# Nanobody mutations against a bacterial PDZ domain-containing protein

The target was a PDZ domain-containing protein from a Deltaproteobacteria bacterium.

Target sequence: MEYPITPTDLRNLMSGEGGVDLERIVENGKQVAMRVVGVSPGTTAARLGARNGDTIETINDMPLSSVAEAYRIAAAVAKEPRIVIKGKRGDEPYETVLRFQA

Starting nanobody (the binder), numbered sequentially like the target: EVQLVESGGGVVQPGGSLRLSCAASGSVDFILSAAWYRQAPGKQRELVALILGGLLTDSADSVKGRFTISRVNAKDTVYLQMNSLRPEDTALYYCYMFVIRGGAFDDYWGQGTLVTVSS

Backbone model:
Amino acid sequence: MEYPITPTDLRNLMSGEGGVDLERIVENGKQVAMRVVGVSPGTTAARLGARNGDTIETINDMPLSSVAEAYRIAAAVAKEPRIVIKGKRGDEPYETVLRFQA
Amino acid sequence: EVQLVESGGGVVQPGGSLRLSCAASGSVDFILSAAWYRQAPGKQRELVALILGGLLTDSADSVKGRFTISRVNAKDTVYLQMNSLRPEDTALYYCYMFVIRGGAFDDYWGQGTLVTVSS
């Protein structure tokens, strides 16, 4: 599913007040993904298709394998017209595309 | 234009503590991420600690458990709490911010603040 996004939407998502939080998923001492939690109706996260329990494995094919990688990803995706989020919803792979508006 | 102003550096004995501050000298809409880097003489600049959004932080293995990055949204200010300092922490410490300003993305570097750890 594809959604339009602005820098303000990204601010809302990342502010801690945007209606989403991330929990690390650690397997054998290594982070393998992050889990979406705390999504409420009417928030920016909900509008952009996030659901509680979703995992995020990659963003623009960059693995979300640490907070440091998330930090590098955030700057990289700001230069791109699209943010492609991939992971699992239940047992099923999912993809969400966020397109920056000019 | 926005400038990042670091403060809080100085000379401290091993085992001591310092708190570095980095403040933006102009309006930004939002700090998307911020980090502290350091560079010791003759070495490459290295990432020390980062904060992504308001919630996620990380630090280099060499400082993990000793240094903590934090931010105060109302002040456009980022801090680095440095505890249990060691001589190898001696370096020039730089602040970096990735921001939204005027509805667009931008980034800024500070000039650096010197930390010296010696007996």

All structures and binding outcomes were predicted from computer models, not measured.

## 1. T57S and F98L

Binder T57, in CDR2, grazed target V67, and F98, in CDR3, rested on target A75 and A78. Predicted binding was essentially unchanged, so the starting design remained the running best. S57 and L98 kept the same contacts, and binder L55 settled against target M14. The alanine patch appeared not to require an aromatic partner.

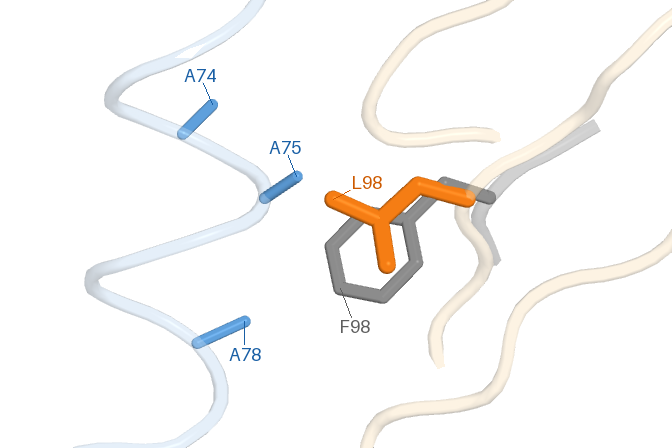
F98L beside target A74, A75 and A78, with the old side chain gray, the new one orange and target residues blue, as in all close-ups. Dashes in these pictures mark polar contacts in a single prediction; the text follows the consensus of the predictions, so the two can differ.

## 2. L50T, L52M and I100Q

Binder L50 contacted target A68 and Y71, L52 contacted M14, A70 and Y71, and I100 lay against P7 and R11. The design was predicted to bind far more weakly than the running best. No reliable pose emerged. Exchanging hydrophobic side chains for polar ones at 50 and 100 may have weakened the hold on both target helices.

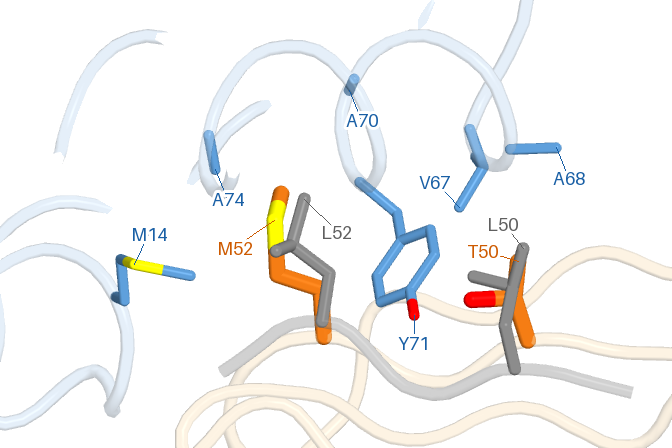
L52M and L50T near target M14, V67, A68, A70 and Y71.

## 3. A35P, F98Q and I100R

Binder A35 touched target Y71, F98 covered A75 and A78, and I100 met P7 and R11. Much weaker binding was predicted, and the complex could not be modeled with confidence. Proline may have disturbed the binder's strand, glutamine put a polar group where alanines offered no side-chain partner, and arginine risked repulsion from target R11.

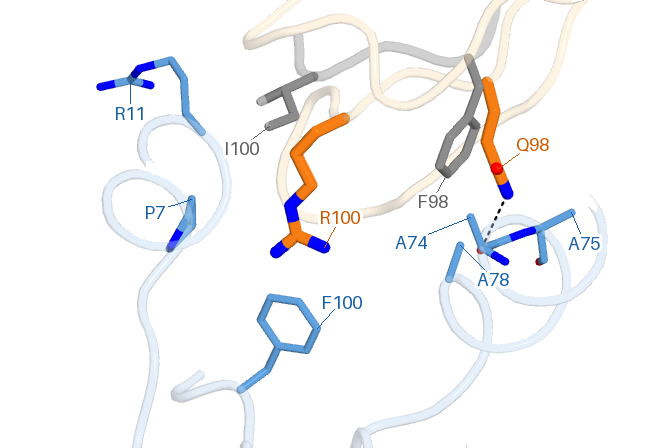
F98Q and I100R near target P7, R11, A75 and A78.

## 4. L55F, F98L and G103N

Binder L55 and G103 only brushed target D21 and P7, respectively, while F98 sat on A75 and A78. This design was predicted to bind more tightly and became the running best, carrying all three mutations forward. The new residues made the same contacts as the old, leaving the gain unexplained. F98L had brought no gain alongside T57S, which hinted at a role for the other mutations or the combination.

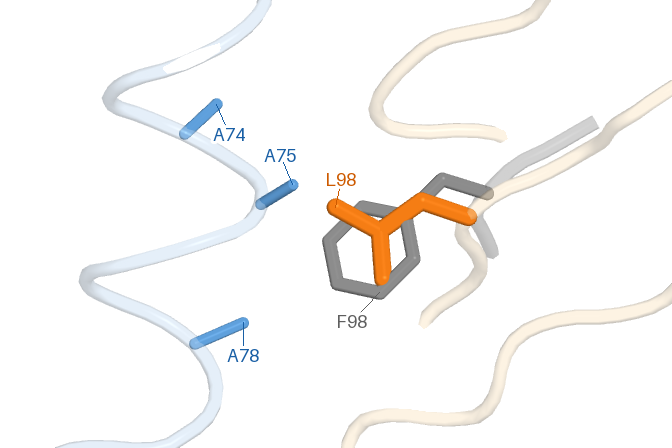
F98L beside target A74, A75 and A78.

## 5. L52Y, F105Y and D107E

Binder L52 lay against target M14, A70 and Y71. F105 nestled among target P7, L10, A78 and F100, and D107 skimmed K79. Predicted binding was far weaker than for the running best, with no dependable pose. Both tyrosines brought hydroxyl groups to largely nonpolar sites, and the ring at 52 may also have been too bulky.

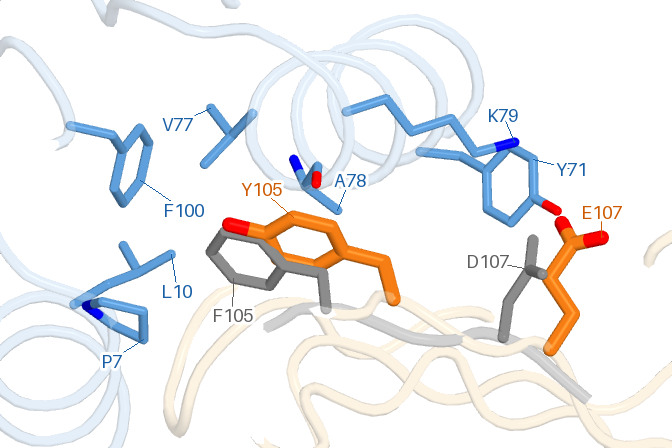
F105Y and D107E near target P7, L10, A78, K79 and F100.

## 6. G54M, F55L and G102N

Binder G54 formed a backbone-to-backbone hydrogen bond with target M14. F55 grazed target D21, and G102 grazed P7 and T8. The design was predicted to bind about as tightly as the running best and was not kept. M54 touched M14 only lightly, and neither L55 nor N102 held a steady contact. The hydrogen bond and the ring at 55 thus seemed dispensable here, unless the changes offset one another.

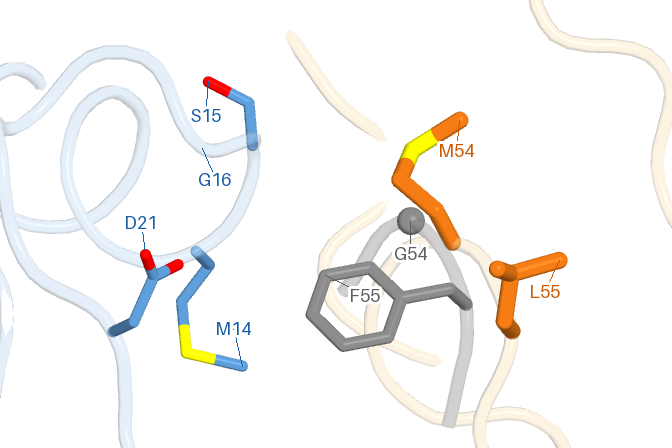
G54M and F55L near target M14, S15, G16 and D21.

## 7. D29I, S33P and T57A

Binder S33, in CDR1, sat against target Y71, while D29 and T57 made glancing contact with R11 and V67, respectively. The models predicted much weaker binding and gave no trustworthy pose. Proline could have distorted the backbone beside Y71, and D29I removed a negative charge near R11.

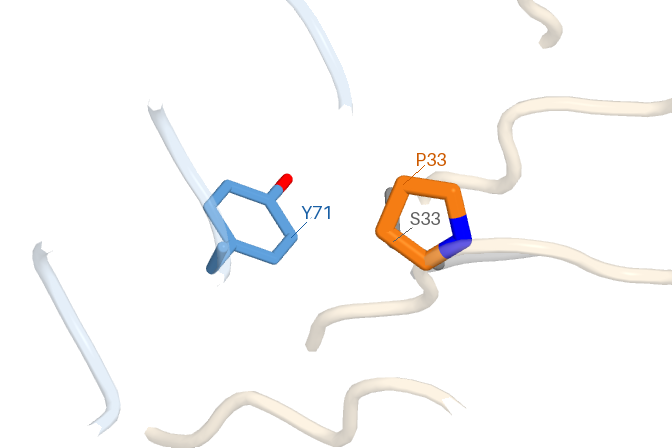
S33P beside target Y71.

## 8. A34D, L98I and D107E

Binder L98 contacted target A75 and A78, whereas A34 lightly touched Y71 and D107 lightly touched K79. This combination was predicted to bind far more weakly, and its placement on the target was uncertain. Position 34 usually points into a nanobody's core, where aspartate could destabilize the fold, although the other mutations could not be excluded as causes.

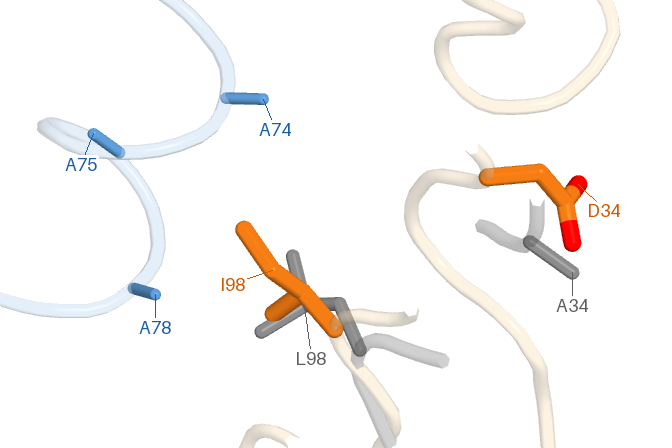
L98I and A34D, shown with target A74, A75 and A78.

## 9. L32I, L50D and F105W

Binder L32 leaned on target L10 and M14, L50 on A68 and Y71, and F105 on P7, L10, A78 and F100. Predicted binding weakened sharply, and no convincing complex formed. Burying an aspartate beside Y71 was probably costly, and tryptophan may have overfilled the site that held phenylalanine.

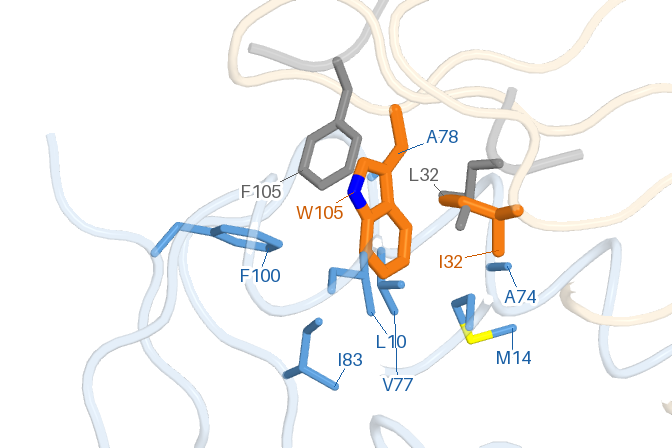
F105W and L32I near target L10, M14, A78 and F100.

## 10. S33M, L52F and D58T

Binder S33 and L52 both contacted target Y71, with L52 also reaching M14 and A70. D58 lay against target V67. The design was predicted to bind much more weakly than the running best.

M33 now met target A74, F52 met M14 and A74, and T58 stayed on V67. Target Y71 lost its contacts with binder positions 33, 35 and 52, along with its hydrogen bond to framework Y37. Binder L50 also left target A68. The larger side chains at 33 and 52 probably crowded Y71 out of its site.

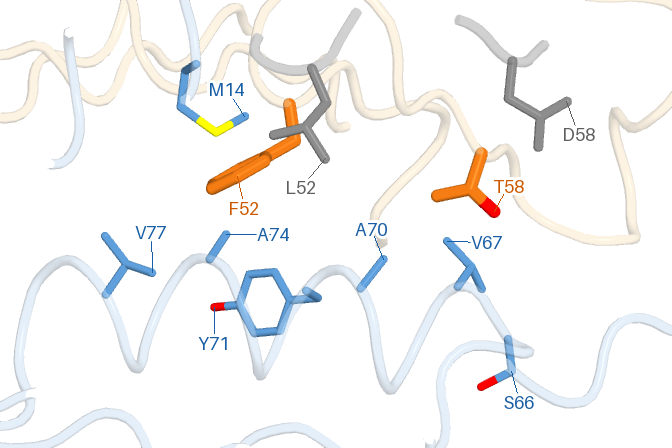
L52F and D58T near target M14, V67, A70, Y71 and A74.

## 11. S33L and N103R

Binder S33 adjoined target Y71, and N103 brushed P7. Far weaker binding was predicted for this pair.

The binder shifted, with L33 against target Y71 and R103 against target F100. Binder L50 gained contact with V67, L56 reached M34, and Y96 formed a hydrogen bond to Y71. However, target Y71 lost binder A35 and the Y37 hydrogen bond, and binder L32 left target L10. As in design 10, a larger residue at 33 accompanied disruption around Y71, suggesting that this position had little spare room.

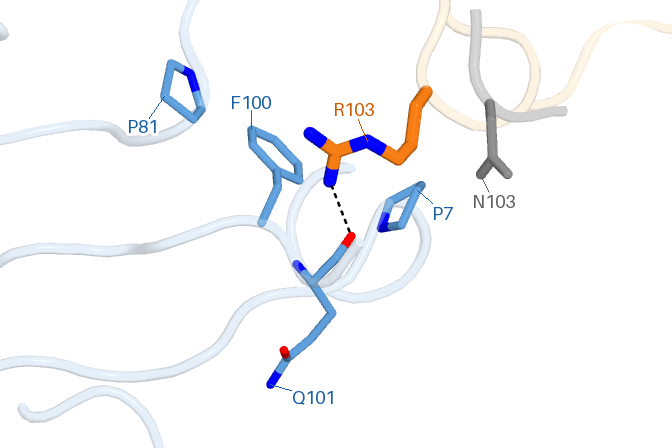
N103R near target P7, P81, F100 and Q101, with the earlier binder superimposed on the new pose.

## 12. A34V, F55L and L98M

Binder A34 and F55 made slight contact with target Y71 and D21, respectively, and L98 rested on A75 and A78. The design was predicted to bind far more weakly and yielded no reliable pose. Because F55L had been tolerated in design 6, extra bulk at 34 or the more flexible methionine at 98 seemed the likelier cause.

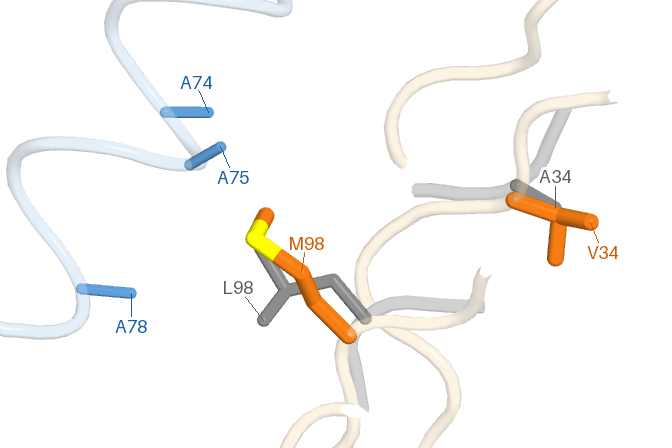
L98M and A34V, shown with target A74, A75 and A78.

## 13. G53A, L56Y and N103T

In the running best, binder G53 grazed target M14, L56 grazed V67 and N103 grazed P7. Predicted binding fell steeply, and the pose was uncertain. Such light contacts did not explain the loss. The CDR2 turn may have needed glycine at 53 or lacked room for tyrosine at 56.

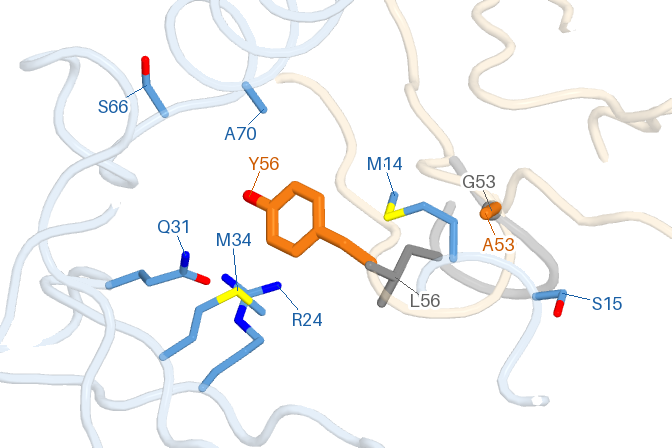
L56Y and G53A near target M14, S15, M34, S66 and A70.

## 14. G54H, F55H and Y96M

Binder G54 was hydrogen-bonded to the backbone of target M14, F55 skimmed D21, and Y96 lay against Y71. Much weaker binding was predicted, with no well-defined complex. Positions 54 and 55 had tolerated change in design 6, so losing the aromatic neighbor of Y71 was a plausible cause, though the histidines may also have fitted poorly.

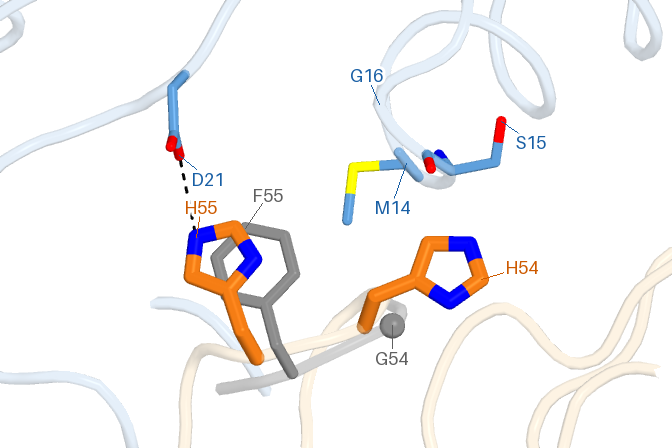
G54H and F55H near target M14, S15, G16 and D21.

## 15. L52V, G54R and A104R

Binder L52 contacted target M14, A70 and Y71, G54 made its backbone hydrogen bond to M14, and A104 brushed P7. The design was predicted to bind more tightly, and all three mutations entered the running best.

V52 kept A70 and Y71 but released M14. R54 lost the hydrogen bond and lightly touched M14 and S15, while R104 only grazed P7. Binder L32 and L98 both gained target A74, with L98 leaving A75, and L50 moved from A68 to V67. The smaller valine may have let this helix seat better, but its contribution was not isolated.

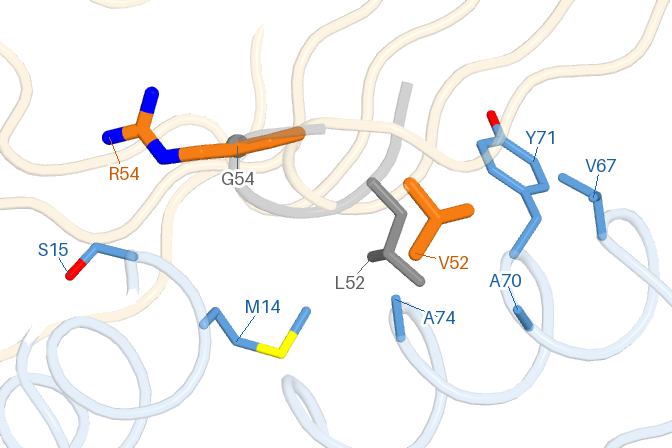
L52V and G54R near target M14, S15, V67, A70 and Y71.

## 16. L56G and G102D

Binder L56 now rested on target V67, while G102 had no persistent target contact. Tighter binding was predicted, and both mutations were kept.

G56 only grazed V67, and D102 made no lasting contact. Nearby, binder V52 gained target V67, F55 settled on M14, and R54 formed a salt bridge with D21. Removing the leucine side chain plausibly let CDR2 move closer, although an indirect effect of G102D remained possible.

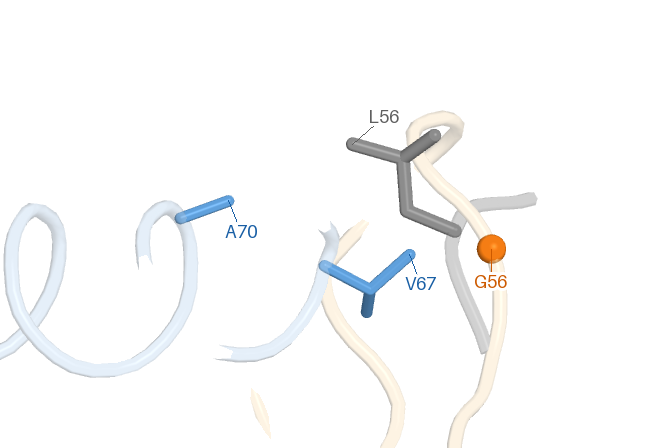
L56G beside target V67 and A70.

## Final design

Design 16 was the overall best and was predicted to bind far more tightly than the starting nanobody, with a confidently modeled interface. It carried L52V, G54R, L55F, L56G, F98L, G102D, G103N and A104R.

Final sequence: EVQLVESGGGVVQPGGSLRLSCAASGSVDFILSAAWYRQAPGKQRELVALIVGRFGTDSADSVKGRFTISRVNAKDTVYLQMNSLRPEDTALYYCYMLVIRDNRFDDYWGQGTLVTVSS

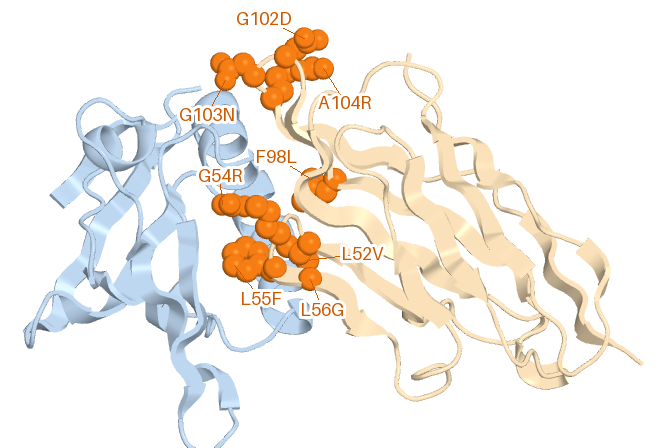
The final complex, with the target pale blue, the binder pale orange and side chains that differ from the start as orange spheres.

## What the predictions favored

The predictions favored a largely hydrophobic surface spanning two target helices. Around target Y71, the preferred arrangement was small residues at binder 33 and 35, aliphatic L50 and V52, and a hydrogen bond from Y37. Binder L32 and L98 covered target A74, with L98 also reaching A78. Along the other helix, binder F30 met R11, M14 and S15, and I100 met P7, L10 and R11. Binder F105 bridged the helices and touched target F100.

In CDR2, the final model paired glycine at 56 with F55, which lay against target M14, L22, M34 and A70. Polar residues suited the rim: binder D29 formed a salt bridge with target R11, R54 bonded to D21 and the M14 backbone, and N103 hydrogen-bonded to T8.

Because mutations always came in groups, the warnings were inferences. The predictions disfavored designs with added bulk at binder 33 or 34, aromatic rings at 52, proline at 33 or 35, polar residues at 50, 98 or 100, or larger rings at 105. Even isoleucine and methionine at 98 appeared only in designs predicted to bind far more weakly, so a close fit seemed to matter as well as hydrophobicity.